The target is a PqqD family protein from Halomonas.

Target sequence: MMINSGSIVRRNPVIIAAGVDEEIVMMSSDCGQYFGLSSVAAHIWRLMEEPVRIDTLVELLCEHYDIDPASCEADTLDFAKKMLDAGLFEEINY

Starting nanobody, numbered sequentially along the chain: EVQLVESGGGLVQAGGSLRLSCVASGISISKLELAWYRQPPGNERDWVATIFLGLTIYADSVKGRFTVSRDNAKNTLYLQMNSLEPEDTATYYCWDDNNGIWGQGTLVTVSS

Predicted complex (target, then binder):
């Protein structure tokens, strides 16, 4: 998956998710794959009730967490790529 | 040099629980893609679970029974195994996908 800071991602609508304490338990309605999100990953998921640009997500996370902006961008891109590969996110192309 | 050392394997009755540990040295695990695999006797090594940042993914055969987690302060990856079945008998390995490194394995035997 090739994405960048200008890419727009959204939750994949086939994913069934439920909160358990501070975590999110997730299952694909298609294939029954089982996933969990915790910590920053759960926070990112909750920020994505609507589609979001990666750079907007990075800005929100950098404001919330006290981390170096370059590291924040790299980590957010890596996470988004993994979520896309796992089928938890979808990229929106206009 | 990056090394992974598993521990916590042993003999347990069906329905029991066991917690495996994988201690890393030479690298921080906080940003690594790490996984547990298992190799049943006489069979190929099968993927069990993956953790990357806060994302965890599980093989269908262990869903709801196994939980992968990590403790960055102890540089340790964990696998909590509940409701164990004889079919879970295997040597369990941790895997560092970023560096292509396996641990030595820890044997889990589940008796019926």
């Amino acid at each position: 998956m090739m994405i960048n800071s200008g890419s727009i991602v959204r939750r994949n609508p086939v994913i069934i998710a439920a909160g358990v304490d501070e975590e999110i338990v997730m299952m694909s309605s298609d294939c029954g794959q089982y996933f969990g999100l915790s910590s920053v990953a759960a926070h990112i998921w909750r920020l994505m009730e609507e589609p979001v640009r990666i750079d907007t997500l990075v800005e929100l996370l950098c404001e919330h967490y006290d981390i170096d902006p370059a590291s924040c961008e790299a980590d957010t891109l890596d996470f988004a790529k993994k979520m896309l590969d796992a089928g938890l996110f979808e990229e929106i192309n206009y | 040099e990056v090394q992974l050392v598993e521990s916590g394997g042993g003999l347990v009755q069906a329905g029991g629980s066991l917690r495996l540990s994988c201690v890393a040295s030479g690298i921080s695990i906080s940003k690594l893609e790490l996984a547990w695999y298992r190799q049943p006797p006489g069979n190929e090594r099968d993927w069990v679970a993956t953790i990357f940042l806060g994302l965890t993914i599980y093989a269908d055969s262990v869903k709801g029974r196994f939980t992968v987690s990590r403790d960055n302060a102890k540089n340790t990856l964990y696998l909590q195994m509940n409701s164990l079945e004889p079919e879970d008998t295997a040597t369990y390995y941790c895997w560092d996908d970023n560096n292509g490194i396996w641990g030595q394995g820890t044997l889990v035997t589940v008796s019926s």

All structures and binding effects here are computed, and only experiments could confirm them.

## Design 1: position 58

The first mutation is tyrosine 58 to histidine, in the binder's CDR2. Tyr58 lies against target Tyr34, and their backbones share a hydrogen bond. Predicted affinity is lower, and the binder cannot be placed reliably. The smaller, more polar ring may cover Tyr34 less well.

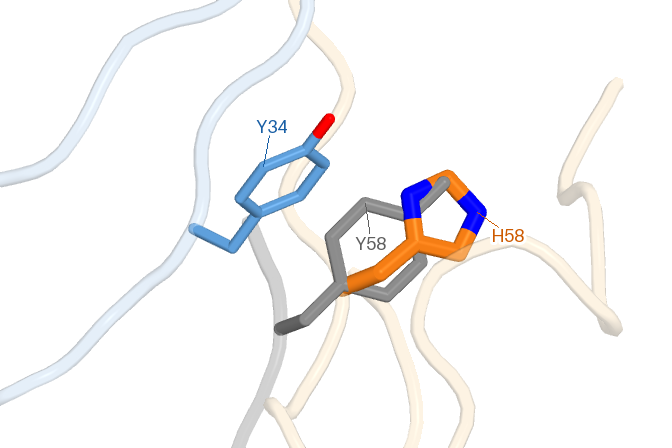
Tyrosine 58 to histidine beside Tyr34, with the old side chain gray, the new one orange and the target blue. Each close-up shows one of several predicted models, with close polar atoms joined by dashes; only those that persist from model to model count as bonds in the text.

## Design 2: positions 55 and 57

Binder leucine 55 goes to glycine and isoleucine 57 to leucine. Leu55 contacts target Phe35, Leu37 and Met83, while Ile57 touches Phe35. Predicted binding is reduced, with no dependable bound structure. Glycine probably leaves this hydrophobic patch uncovered, although either mutation could contribute.

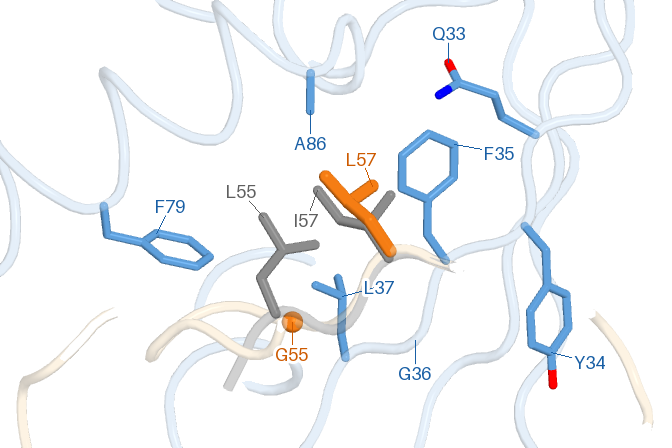
Leucine 55 to glycine and isoleucine 57 to leucine, overlaid on the earlier pose near target Phe35 and Leu37.

## Design 3: positions 54, 56 and 57

CDR2 takes glycine 54 to aspartate, threonine 56 to tyrosine and isoleucine 57 to tryptophan. Gly54 and Thr56 hydrogen-bond to the backbone of target Ser38 and Gly36, respectively, and Ile57 touches Phe35. Predicted affinity is much higher, and this becomes the parent sequence.

The backbone-to-backbone bonds survive. Asp54 adds contacts with target Ser38 and Ala41 and a hydrogen bond to the Val40 backbone. Tyr56 hydrogen-bonds to Glu23 and rests against Glu23, Gly36 and Leu37, while Trp57 spans Phe35 and Lys82. The larger side chains plausibly bury more surface around the paired strands, but this design cannot apportion the credit.

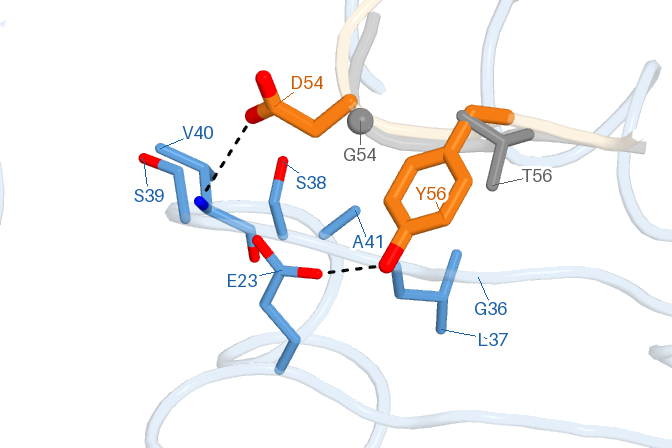
Threonine 56 to tyrosine and glycine 54 to aspartate, with target Glu23 and Gly36 through Ala41.

## Design 4: position 33

In CDR1, glutamate 33 to aspartate shortens a side chain that forms a salt bridge with target Lys82. The predicted effect is strongly negative, and the binding mode becomes uncertain. Since the charge is the same, the carboxylate's reach probably matters.

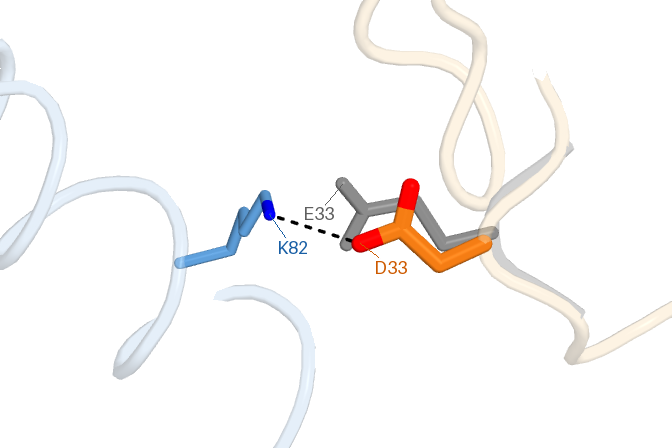
Glutamate 33 to aspartate beside target Lys82.

## Design 5: positions 52, 55 and 57

Here the binder has phenylalanine 52 to glutamine, leucine 55 to histidine and tryptophan 57 to serine. Phe52 touches target Asp78 and Lys82, Leu55 covers Phe35, Leu37 and Met83, and Trp57 meets Phe35 and Lys82. Predicted binding is greatly reduced, and no reliable complex emerges. Making all three polar likely sacrifices much of the hydrophobic contact.

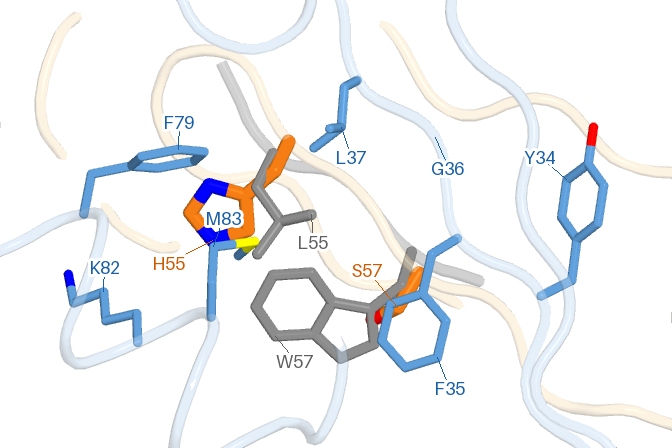
Leucine 55 to histidine and tryptophan 57 to serine near target Phe35, Leu37, Lys82 and Met83.

## Design 6: positions 31 and 58

Binder lysine 31 changes to tyrosine and tyrosine 58 to proline. Lys31 forms a salt bridge with target Asp75, and in this parent Tyr58 makes a backbone hydrogen bond to Gln33. The pair is computed to be very unfavorable, leaving the binder's position unresolved. Either could be responsible: tyrosine lacks the positive charge, and proline has no amide hydrogen for strand pairing.

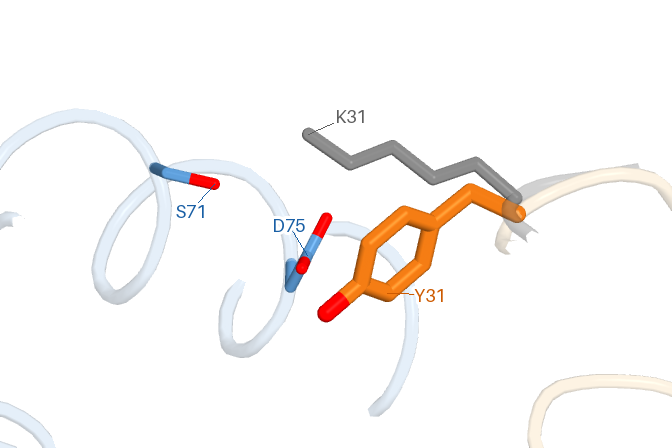
Lysine 31 to tyrosine, overlaid on the earlier pose near target Ser71 and Asp75.

## Design 7: positions 53, 54 and 58

The binder mutations are leucine 53 to threonine, aspartate 54 to asparagine and tyrosine 58 to phenylalanine. Leu53 contacts target Phe79, Asp54 engages Ser38, Val40 and Ala41, and Tyr58 bonds to Gln33. Predicted affinity is far lower.

Thr53 only grazes Phe79. Asn54 adds a hydrogen bond to Ser38 but loses Val40 and Ala41, while Phe58 keeps the Gln33 bond. Poorer coverage of Phe79 is one plausible cause, though no mutation is isolated.

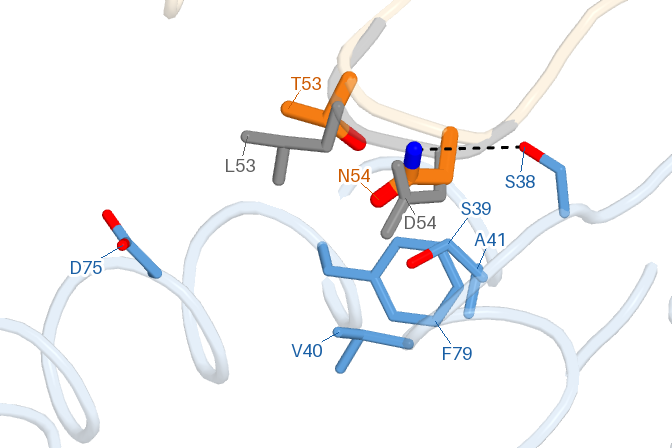
Aspartate 54 to asparagine and leucine 53 to threonine near target Ser38, Val40, Ala41 and Phe79.

## Design 8: position 56

Binder tyrosine 56 to leucine replaces the residue that hydrogen-bonds to target Glu23 and lies along Gly36 and Leu37. Predicted binding is sharply reduced, with no trustworthy placement. Leucine offers neither a flat ring nor a hydroxyl, so hydrophobicity alone appears insufficient here.

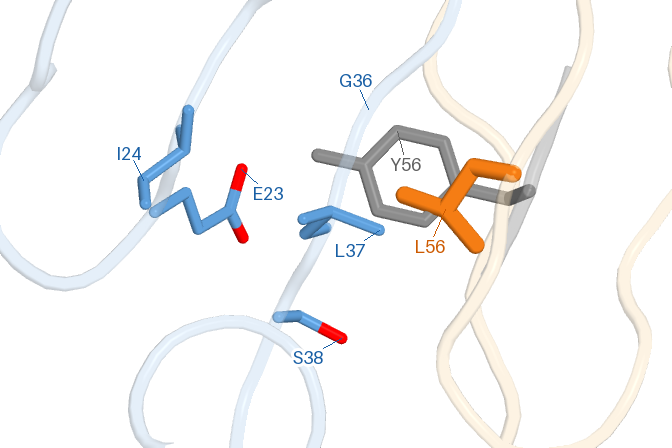
Tyrosine 56 to leucine near target Glu23, Gly36 and Leu37.

## Design 9: positions 52, 56 and 58

CDR2 receives phenylalanine 52 to isoleucine, tyrosine 56 to histidine and tyrosine 58 to tryptophan. Phe52 touches target Asp78 and Lys82, Tyr56 engages Glu23, Gly36 and Leu37, and Tyr58 bonds to Gln33. The combination is computed to be highly unfavorable, and its bound geometry is uncertain. Histidine may be too short to reach Glu23, but the other mutations could also hurt.

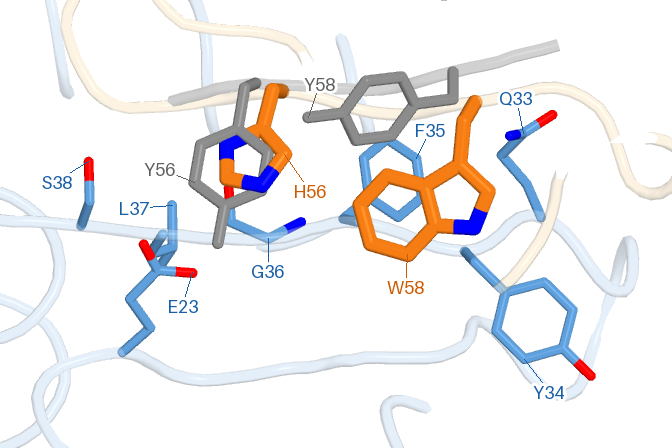
Tyrosine 56 to histidine and tyrosine 58 to tryptophan near target Glu23 and Gln33 through Ser38.

## Design 10: positions 52, 54 and 56

This binder carries phenylalanine 52 to tyrosine, aspartate 54 to glycine and tyrosine 56 to arginine. The original residues meet target Asp78 and Lys82 (Phe52), Ser38, Val40 and Ala41 (Asp54), and Glu23, Gly36 and Leu37 (Tyr56). Predicted affinity is much lower, without a reliable model of the complex. Arginine could in principle pair with Glu23, but that does not rescue this combination.

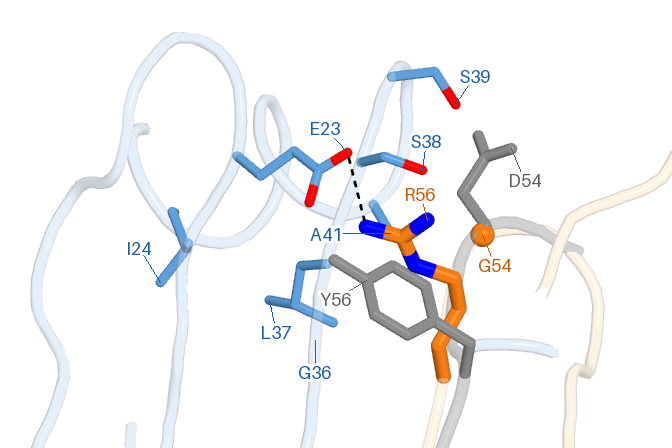
Tyrosine 56 to arginine and aspartate 54 to glycine near target Glu23, Gly36, Ser38 and Ala41.

## Design 11: position 54

Binder aspartate 54 to glycine is now tested alone, removing the side chain next to target Ser38, Val40 and Ala41. Predicted binding is essentially unchanged, and the parent keeps Asp54.

Gly54 retains only the backbone bond to Ser38, so the aspartate's extra contacts seem dispensable. By inference, design 3 owes its gain mainly to positions 56 and 57, and design 10 its loss to position 52, 56 or both.

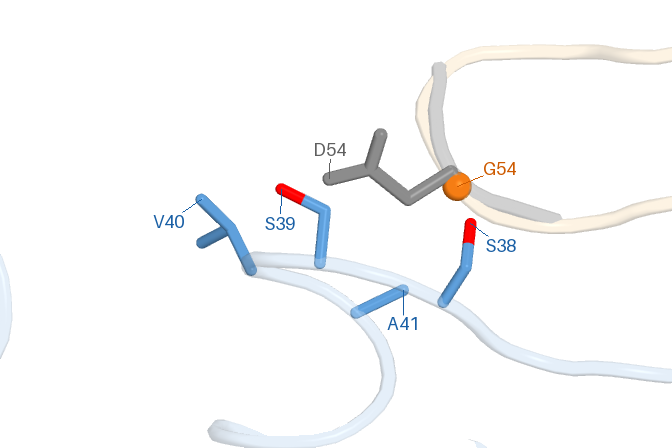
Aspartate 54 to glycine beside target Ser38 through Ala41.

## Design 12: positions 30 and 32

In CDR1, serine 30 goes to arginine and leucine 32 to glutamine. Neither original residue has a lasting contact with the target. The predicted effect is positive, and both mutations enter the parent sequence.

Arg30 forms a salt bridge with target Asp75, and binder Lys31 gains one with Asp78. Gln32 still makes no steady contact. More positive charge facing this acidic helix is the likely explanation, though an indirect role for Gln32 remains possible.

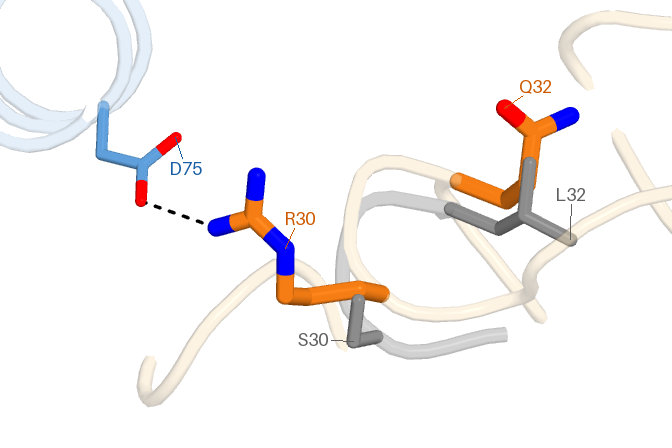
Serine 30 to arginine and leucine 32 to glutamine, with target Asp75.

## Design 13: position 33

Binder glutamate 33 to aspartate returns in the new parent, where Glu33 still pairs with target Lys82. Predicted affinity is lower. This time the salt bridge persists, so the contacts do not explain the loss. Both tests favor the longer side chain, perhaps for its better geometry.

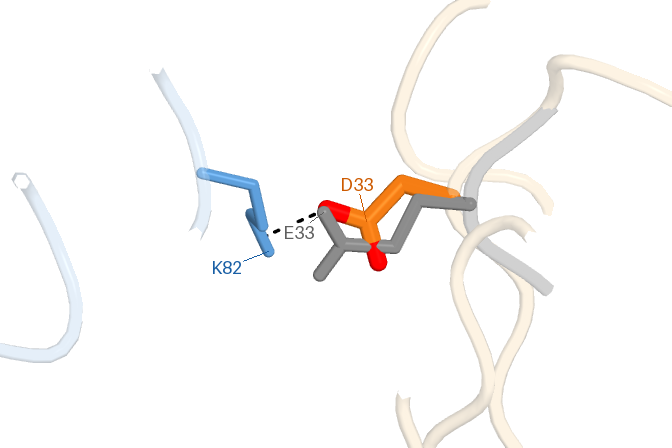
Glutamate 33 to aspartate next to target Lys82.

## Design 14: positions 30, 56 and 58

The binder takes arginine 30 to glycine, tyrosine 56 to lysine and tyrosine 58 to glycine. Arg30 pairs with target Asp75, Tyr56 engages Glu23, Gly36 and Leu37, and Tyr58 bonds to Gln33 and here also touches Tyr34. The predicted effect is strongly negative, and no bound arrangement is convincing. Losing a charge and two rings probably weakens several parts of the interface at once.

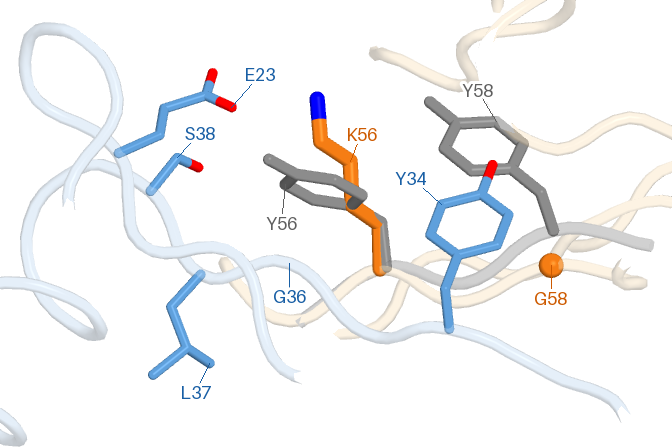
Tyrosine 56 to lysine and tyrosine 58 to glycine near target Glu23, Tyr34 and Gly36.

## Design 15: position 53

Binder leucine 53 to methionine alters the side chain resting on target Phe79. Predicted binding is improved, and Met53 joins the parent sequence.

Methionine keeps Phe79 and also reaches Asp75. Nearby, binder Lys31 settles against target Asp78 and Leu55 against Lys82, while Phe52 loses contact with Asp78. The longer, flexible side chain probably fits this helix face better.

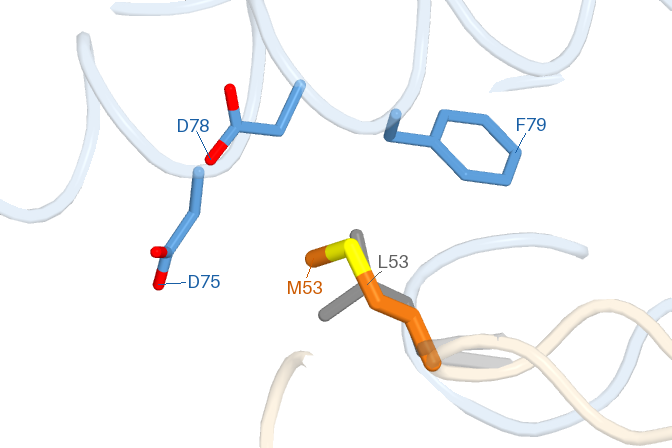
Leucine 53 to methionine beside target Asp75, Asp78 and Phe79.

## Design 16: positions 30 and 56

Binder arginine 30 to serine and tyrosine 56 to threonine restore two starting residues. Arg30 pairs with target Asp75, and Tyr56 engages Glu23, Gly36 and Leu37. The change is computed to be very unfavorable.

Ser30 makes no lasting contact, and Thr56 keeps only hydrogen bonds to Gly36. Binder Lys31 also loses target Asp78, and Trp57 loses a contact with Gln33. Backbone pairing seemingly cannot make up for the missing side-chain interactions.

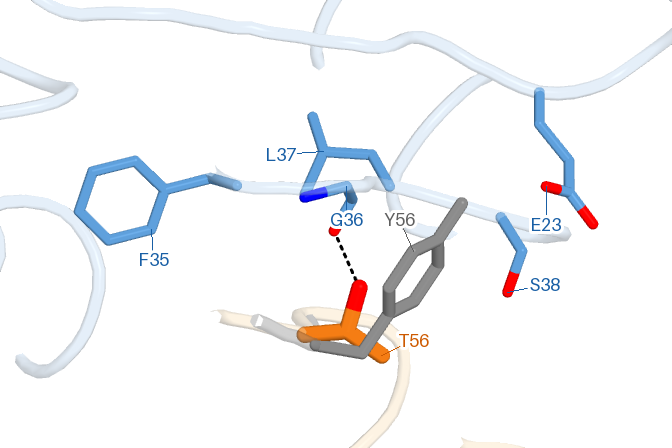
Tyrosine 56 to threonine near target Glu23, Gly36 and Leu37.

## The resulting sequence

Design 15 is the best overall, carrying Arg30, Gln32, Met53, Asp54, Tyr56 and Trp57. Its predicted affinity is much higher than that of the starting nanobody, and its interface is modelled with confidence.

Final sequence: EVQLVESGGGLVQAGGSLRLSCVASGISIRKQELAWYRQPPGNERDWVATIFMDLYWYADSVKGRFTVSRDNAKNTLYLQMNSLEPEDTATYYCWDDNNGIWGQGTLVTVSS

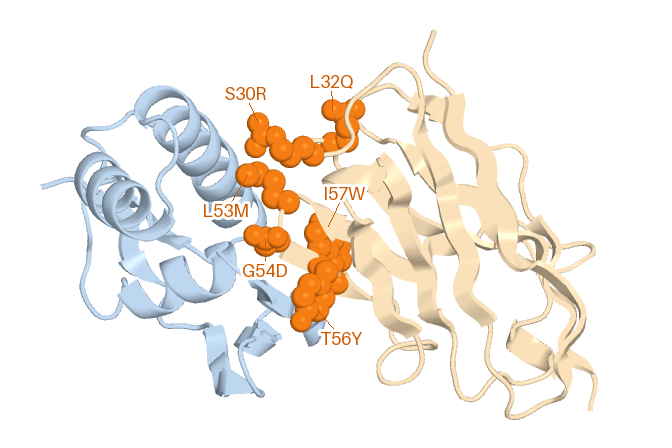
The final complex, with the target pale blue, the binder pale orange and side chains that differ from the start as orange spheres.

## What the target prefers

The predictions favor a CDR2 that runs along the target strand from Gln33 to Ser38, with backbone hydrogen bonds from binder positions 54, 56 and 58. Tyrosine is preferred at 56, where it reaches target Glu23, and at 58, where histidine is worse. At 54, glycine serves about as well as aspartate.

Hydrophobic side chains suit the adjoining surface: binder Met53 on target Phe79, Leu55 on Phe35, Leu37 and Met83, and Phe52 and Trp57 against Lys82. The evidence for positions 52, 55 and 57 comes only from combined mutations.

Along the helix, the predictions favor complementary charges, with binder Arg30 and Lys31 facing target Asp75 and Asp78, and Glu33 facing Lys82. They argue against shortening Glu33, replacing Tyr56, removing the positive charges, or putting small or polar residues in the hydrophobic positions.